# A nanobody against Radiobacillus acylphosphatase

How can one binder satisfy a surface where nonpolar side chains lie among acids, bases and backbone groups? Covering the nonpolar parts releases water, but burying a polar group without a partner costs energy. Acylphosphatase from Radiobacillus posed this problem to a nanobody across its helices and neighbouring loops.

Target sequence: MISQHIVVHGKVQGVGFRATAQLKAKSYGLNGWVKNTNDGNVEMVVEGPEEDVEAFKSVIMEGLNPFAKVSKLEVIDQLEVSRFDDFQIKY

Starting nanobody: QVQLVESGGGLVQAGGSLRLSCAASGYTSSIDMVGWFRQAPGKEREGVAAMFNFADLELYADSVKGRFTISRDKGKNTVYLQMDSLKPEDTATYYCAAEGLPKRTPPFYQWGQGTQVTVSS

Computed backbone of the complex, before any changes:
Amino acid sequence: MISQHIVVHGKVQGVGFRATAQLKAKSYGLNGWVKNTNDGNVEMVVEGPEEDVEAFKSVIMEGLNPFAKVSKLEVIDQLEVSRFDDFQIKY
Amino acid sequence: QVQLVESGGGLVQAGGSLRLSCAASGYTSSIDMVGWFRQAPGKEREGVAAMFNFADLELYADSVKGRFTISRDKGKNTVYLQMDSLKPEDTATYYCAAEGLPKRTPPFYQWGQGTQVTVSS
Repeated sequence: MISQHIVVHGKVQGVGFRATAQLKAKSYGLNGWVKNTNDGNVEMVVEGPEEDVEAFKSVIMEGLNPFAKVSKLEVIDQLEVSRFDDFQIKY
Repeated sequence: QVQLVESGGGLVQAGGSLRLSCAASGYTSSIDMVGWFRQAPGKEREGVAAMFNFADLELYADSVKGRFTISRDKGKNTVYLQMDSLKPEDTATYYCAAEGLPKRTPPFYQWGQGTQVTVSS
């Protein structure tokens, strides 16, 4: 189990990215949250088995939907596992 | 695997309408998202509209909002794109695509062969 705080750069706001991220994370059995940042990016905390977290990050880099274009995914911190029980969109 | 067949393209005058259909067959229960893309000559393929199988979320490119509507027939595994108030800049080959989530692998895109939409001025 790992918990990572990541920032996703690119055309990722206003394109359904957070909703798609929630759907995909739940499909992978991952927990945490996703939120828009004030500087036009998306940040999230993703918690789950390491192999599933890494697979989810790869899906993000390929784009979660046809309207999002990811230029960079940045792991900004490795967190202590908080044992989230859902994956929520934060505003 | 999923098979996708587009239909409904054609030649239309500016201001006119077309309705594209995307019929899906095969293992359609694995599809998370179905969408429409378009590509004009010399341009990159771009997303036009998308809908998700398990959520009330429909997405549109800014250039088509208010003019195009994505919908589906729950009983027939068919997704539609209603295109109204067509403009010459909507001229492109339109593709239907579906995406599922094979765990631990990149998502797959199943693509149709495309249908040409030409909007004359």

All structures and binding outcomes here were computed, not measured. Numbering runs sequentially along each chain, rather than by an antibody scheme. Each trial made replacements in the nanobody and was compared with the parent, the best design up to then.

At the start, the nanobody's Met33, Phe37 and Ala50 gathered around target Pro66, while its Phe52 and Leu59 covered nearby helix and loop residues. Its third binding loop, CDR3, formed salt bridges with target Lys24, Glu51 and Asp52.

## The binding loops and the helical face

Trial 1 put leucine in place of Met33, arginine in place of Glu99 and isoleucine in place of Leu101, with little change in predicted binding, so the parent stayed. Position 99 traded its salt bridge to target Lys24 for hydrogen bonds to the backbone of target Gly63 and Leu64. Ile101 gained contacts, but packing was lost elsewhere, perhaps cancelling the benefit.

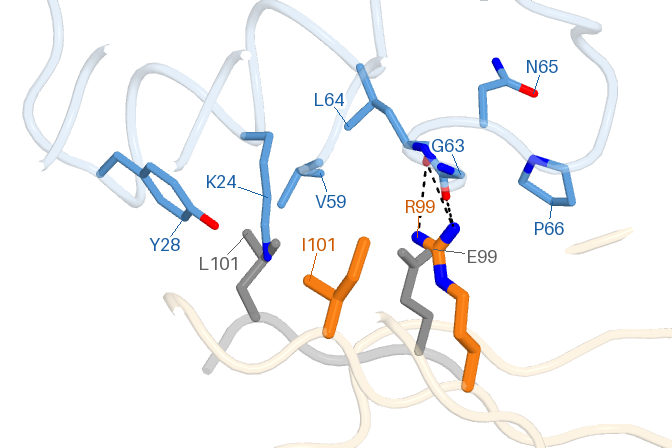
Arginine at 99 and isoleucine at 101 near target Lys24, Gly63 and Leu64, with old side chains gray, new ones orange and target residues blue. Throughout, dashed lines are the polar contacts of just the one model drawn; a bond that most other predictions lack is treated as absent in the text.

In trial 2, glycine in place of Ala50, leucine in place of Arg104 and asparagine in place of Thr105 were predicted to weaken binding. No reliable pose emerged. The replacements removed a methyl group from beside target Pro66 and a charge that had paired with target Glu51 and Asp52; either could have mattered.

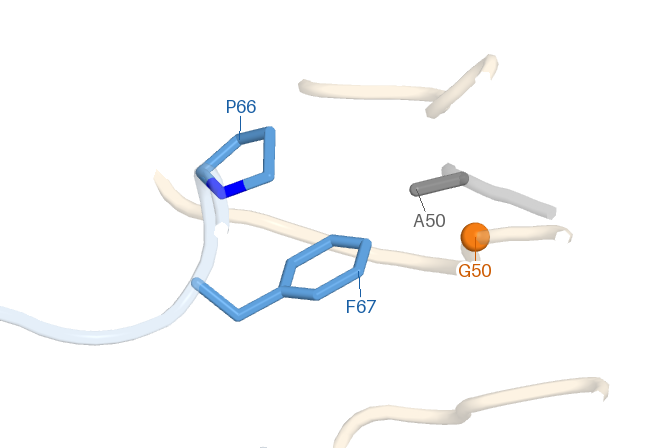
Glycine in place of Ala50, near target Pro66 and Phe67.

Trial 3 tried histidine in place of Phe52, asparagine in place of Leu59 and aspartate in place of Leu101. Predicted binding weakened, and the pose was uncertain. All three turned nonpolar packing residues polar, plausibly a poor match for partners such as target Leu23 and Phe67.

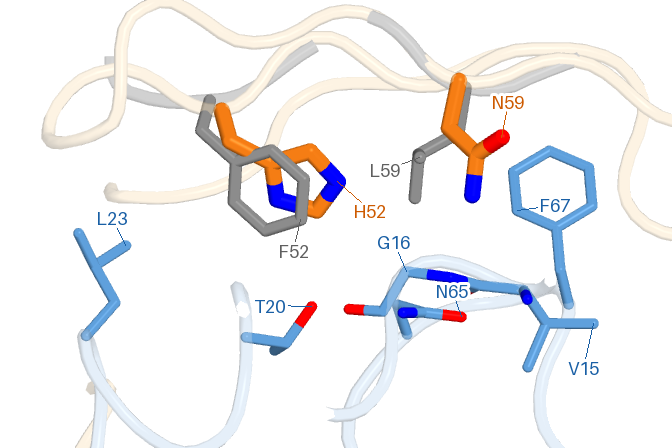
Asparagine at 59 and histidine at 52, laid onto the parent's pose near target Thr20, Leu23 and Phe67.

Valine in place of Ala55, asparagine in place of Pro106 and tryptophan in place of Tyr109 left predicted binding about level in trial 4, and were not kept. Asn106 only grazed target Glu62, where proline had packed, and neither Val55 nor Trp109 found a steady partner.

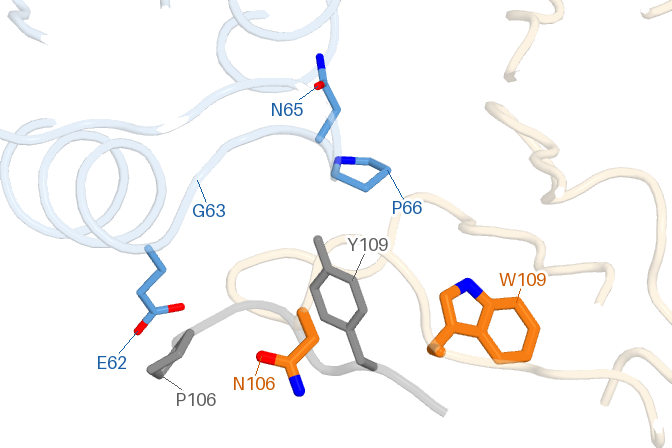
Tryptophan at 109 and asparagine at 106, near target Glu62 and Pro66.

Trial 5 combined isoleucine in place of Ala55, arginine in place of Glu99 and serine in place of Pro107. It was predicted to strengthen binding and became the parent. In a shifted pose, Ile55 packed against target Leu23, Arg99 bonded to the backbone of target Gly63 and Leu64, and Ser107 hydrogen-bonded to target Glu62. Unlike proline, serine offers both a backbone NH and a hydroxyl, although no replacement could be credited alone.

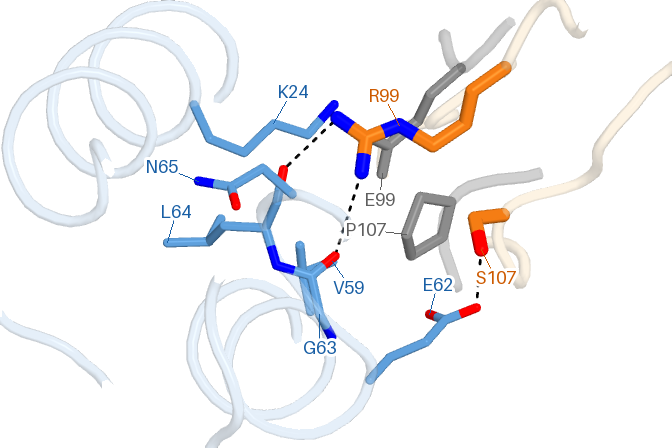
Arginine at 99 and serine at 107, near target Glu62, Gly63 and Leu64.

## Around target Leu23, Lys24 and Phe67

In trial 6, leucine in place of Ile55, isoleucine in place of Leu59 and phenylalanine in place of Tyr109 were predicted to weaken binding greatly. No dependable pose remained. The first two merely moved a branch point, suggesting that shape mattered against target Leu23 or Phe67.

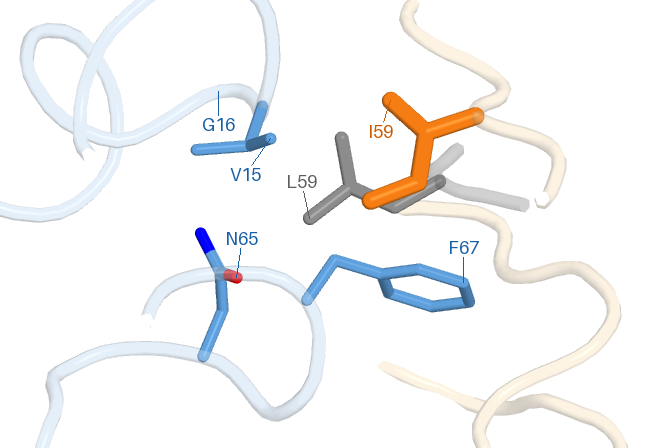
Isoleucine in place of Leu59, near target Asn65 and Phe67.

Trial 7 introduced histidine in place of Phe52, methionine in place of Ile55 and isoleucine in place of Arg99. Predicted binding weakened sharply, again without a trustworthy pose. Isoleucine's side chain could not supply arginine's hydrogen bonds, and the other replacements altered residues that had covered target Thr20 and Leu23.

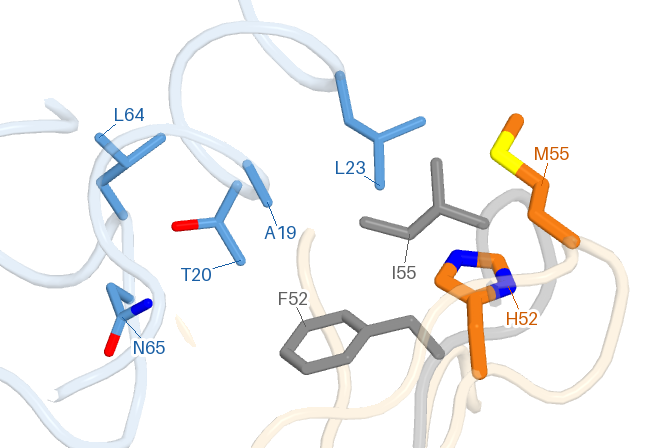
Histidine at 52 and methionine at 55, near target Thr20 and Leu23.

With isoleucine in place of Leu57, aspartate in place of Arg99 and threonine in place of Ser107, trial 8 was predicted to weaken binding. The pose moved, and Asp99 paired with target Lys24. That bridge apparently did not repay the hydrogen bonds lost at positions 99 and 107.

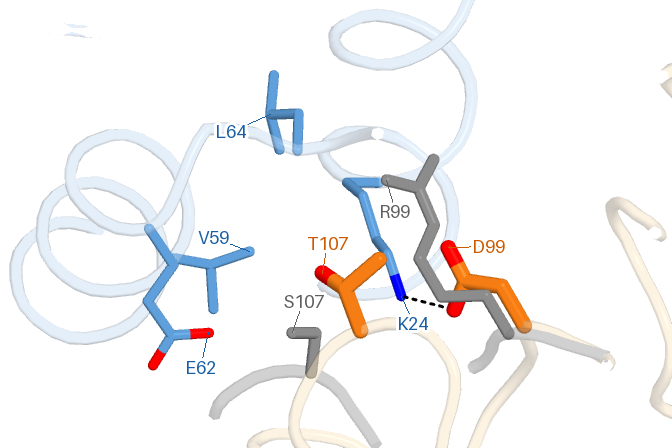
Threonine at 107 and aspartate at 99 near target Lys24, Glu62 and Leu64, with the parent laid onto the new pose.

Trial 9 placed only glutamate in place of Asp32, was predicted to strengthen binding, and supplied the next parent. Aspartate had lacked a steady contact, whereas glutamate formed a salt bridge with target Lys24. One extra methylene probably brought the charge within reach, while Arg99 stayed in place.

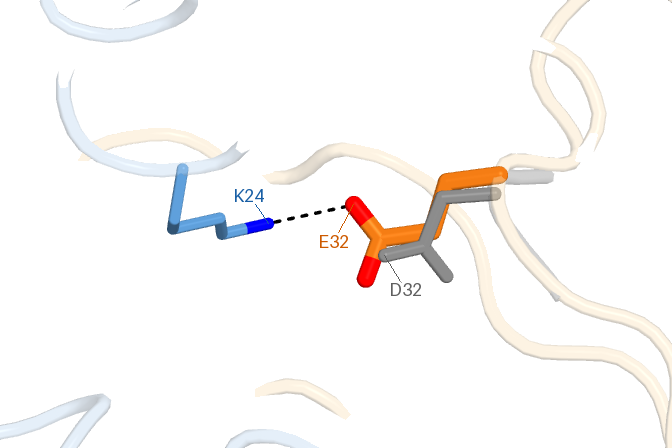
Glutamate in place of Asp32, beside target Lys24.

Threonine in place of Leu59 and methionine in place of Leu101, in trial 10, were predicted to weaken binding severely. The smaller Thr59 still touched target Phe67 but lost target Asn65. Met101 gained contacts with target Lys24 and Leu64, so added contacts were no guarantee of improvement.

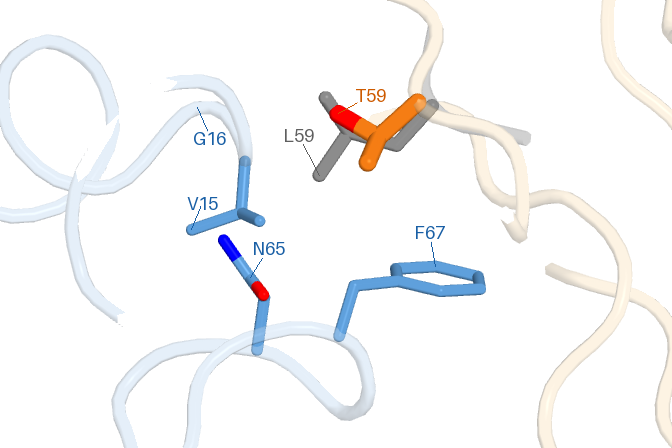
Threonine in place of Leu59, near target Asn65 and Phe67.

## The acidic patch and the rim

Trial 11 set glutamate in place of Ile55 and histidine in place of Arg104, and predicted binding weakened. Shorter and mostly uncharged, histidine lost the bridges to target Glu51 and Asp52. Glu55 still packed against target Leu23, but brought a charge to a nonpolar partner.

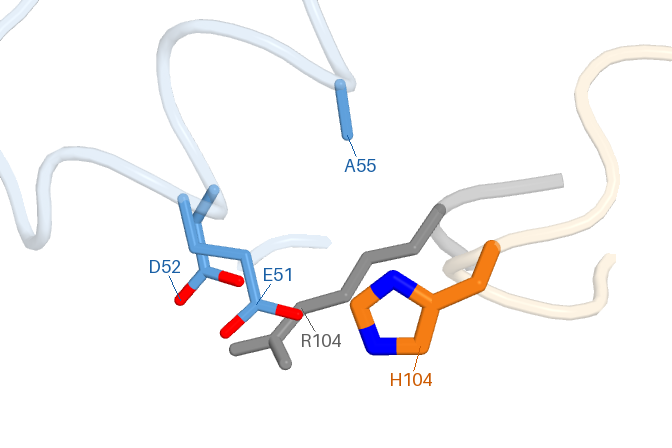
Histidine in place of Arg104, near target Glu51 and Asp52.

In trial 12, tyrosine in place of Phe52, lysine in place of Pro102 and serine in place of Pro106 made no clear difference to predicted binding. Tyr52 preserved packing on target Thr20, while position 102 lost its backbone hydrogen bond to target Tyr28. The parent was retained.

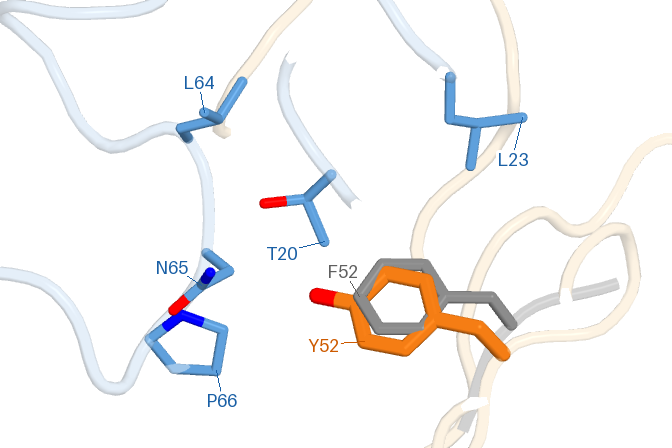
Tyrosine in place of Phe52, near target Thr20 and Leu23.

Trial 13 used isoleucine in place of Pro102, lysine in place of Arg104 and asparagine in place of Phe108. Predicted binding held steady, and the parent stayed. Lys104 kept the bridge to target Asp52 but not to target Glu51, suggesting that either long, positive side chain could serve.

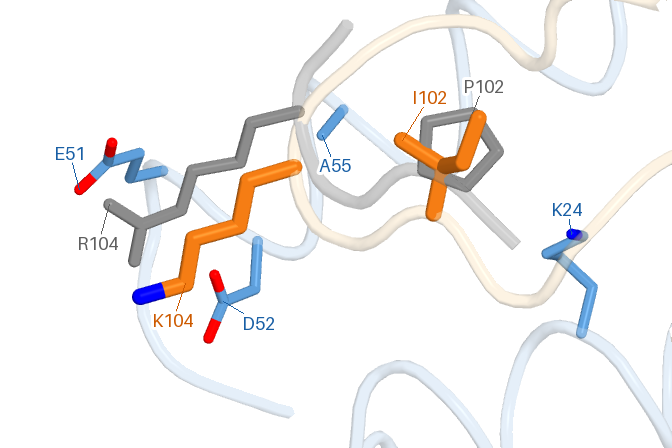
Lysine at 104 and isoleucine at 102, near target Lys24, Glu51 and Asp52.

Serine in place of Thr105, alone in trial 14, left predicted binding essentially unchanged and was dropped. Threonine had no steady contact, and serine merely brushed target Val59.

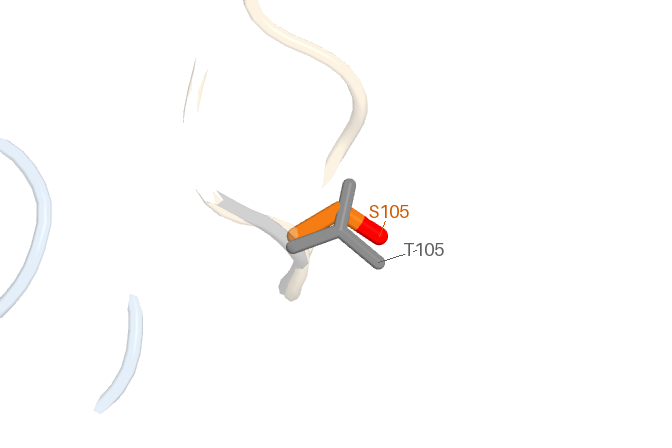
Serine in place of Thr105, with no target residue close enough to draw.

Trial 15 brought alanine in place of Phe54, serine in place of Pro106 and alanine in place of Phe108. These were predicted to strengthen binding and were carried forward. Ser106 hydrogen-bonded to target Glu62, although position 54 lost most of its contact with target Leu23, and Arg104 let go of target Glu51. The same serine had accompanied no gain in trial 12, so its share was uncertain.

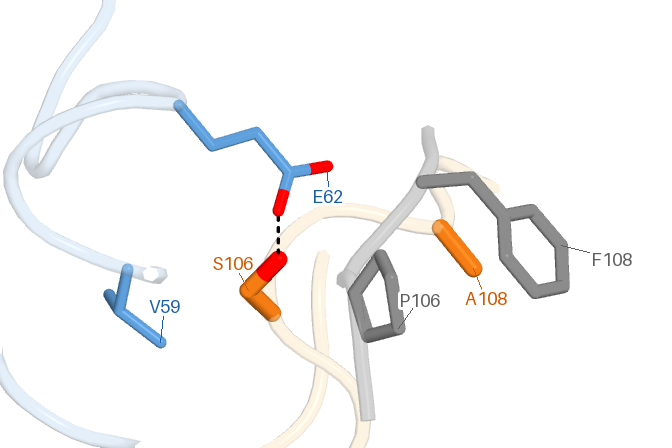
Serine at 106 and alanine at 108, near target Val59 and Glu62.

## CDR1, CDR2 and the central contacts

Trial 16 tested tyrosine in place of Phe52 by itself, and predicted binding scarcely moved. The ring packed against target Thr20, Leu23 and Asn65, but its hydroxyl offered no evident advantage. Phenylalanine stayed.

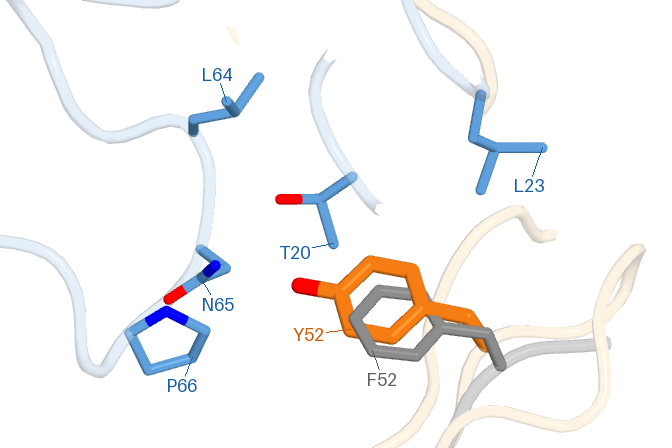
Tyrosine in place of Phe52, near target Thr20, Leu23 and Asn65.

In trial 17, tryptophan in place of Glu32, valine in place of Arg99 and leucine in place of Tyr109 were predicted to weaken binding greatly. Trp32 packed against target Thr20, Leu23 and Lys24 but could form no salt bridge, and Val99 lost the bond to target Leu64's backbone. Nonpolar bulk seemed a poor substitute for these polar links.

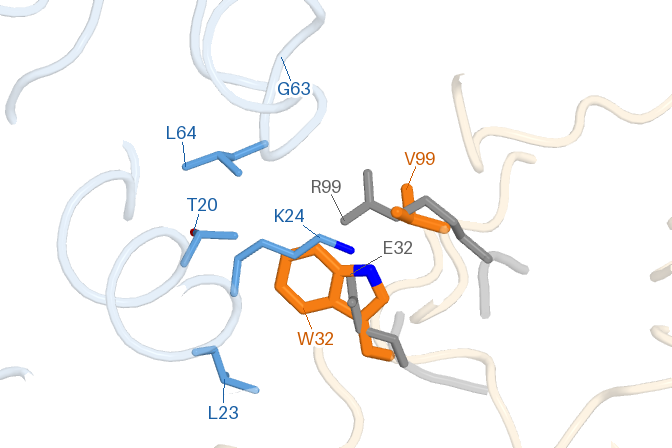
Tryptophan at 32 and valine at 99, near target Leu23, Lys24 and Leu64.

Threonine in place of Val34 and alanine in place of Asn53 were predicted to strengthen binding in trial 18, giving a new parent. Neither position steadily touched the target, before or after. The contacts did not explain the gain; an effect on loop shape was possible.

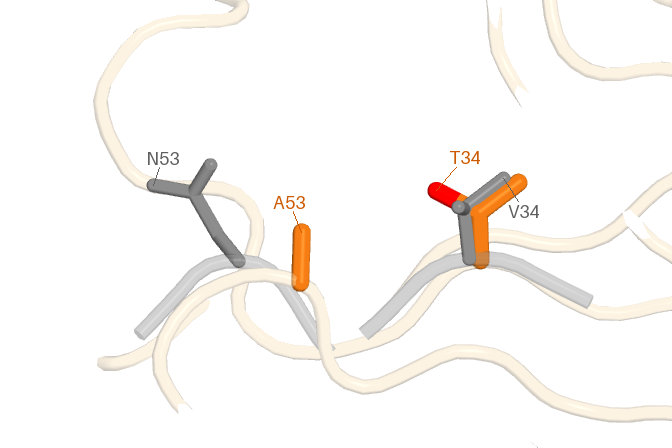
Threonine at 34 and alanine at 53, with no target residue close enough to draw.

Trial 19 put isoleucine in place of Phe52 and proline in place of Ile55, and a large weakening of binding was predicted. Ile52 no longer reached target Asn65, while Pro55 lost target Ala19 and only skimmed target Leu23. Proline may also have distorted the loop.

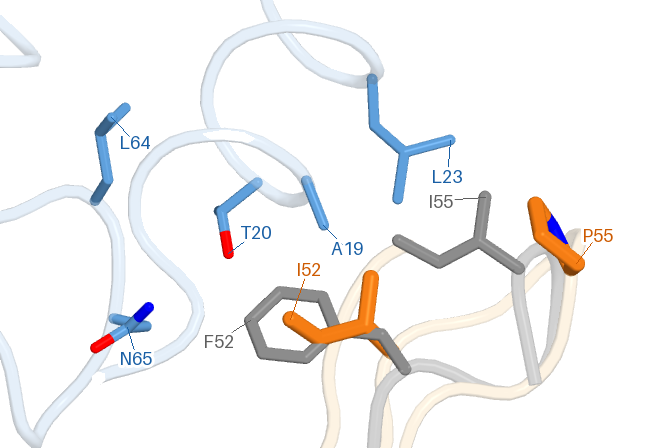
Isoleucine at 52 and proline at 55, near target Ala19, Leu23 and Asn65.

## What the site asks of a binder

The best design came from trial 18, retained the replacements of trials 5, 9 and 15, and was predicted to bind far more strongly than the start.

Final nanobody: QVQLVESGGGLVQAGGSLRLSCAASGYTSSIEMTGWFRQAPGKEREGVAAMFAAIDLELYADSVKGRFTISRDKGKNTVYLQMDSLKPEDTATYYCAARGLPKRTSSAYQWGQGTQVTVSS

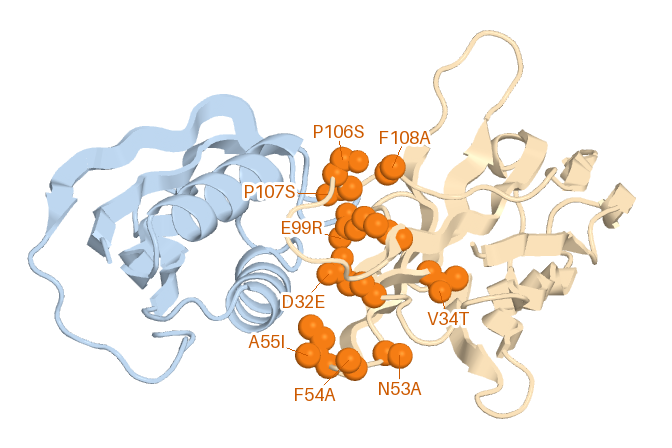
The final complex, with the target pale blue, the nanobody pale orange and side chains that differ from the start as orange spheres.

The predictions favored a closely fitted nonpolar centre: an aromatic ring at nanobody position 52 over target Thr20, Leu23 and Asn65, isoleucine at 55 against target Ala19 and Leu23, and leucine at 59 against target Gly16, Asn65 and Phe67. The nanobody's Met33, Phe37 and Ala50 covered target Pro66.

Around that centre, they favored glutamate at 32 for target Lys24, arginine at 99 for the backbone of target Gly63 and Leu64, arginine or lysine at 104 for target Asp52, and serine at 107 for target Glu62. Of these, only Glu32 was tested alone.

They disfavored combinations that put histidine at 52, shrank or reshaped Leu59, brought charge or proline to 55, or exchanged the charged residues at 32, 99 and 104 for nonpolar ones.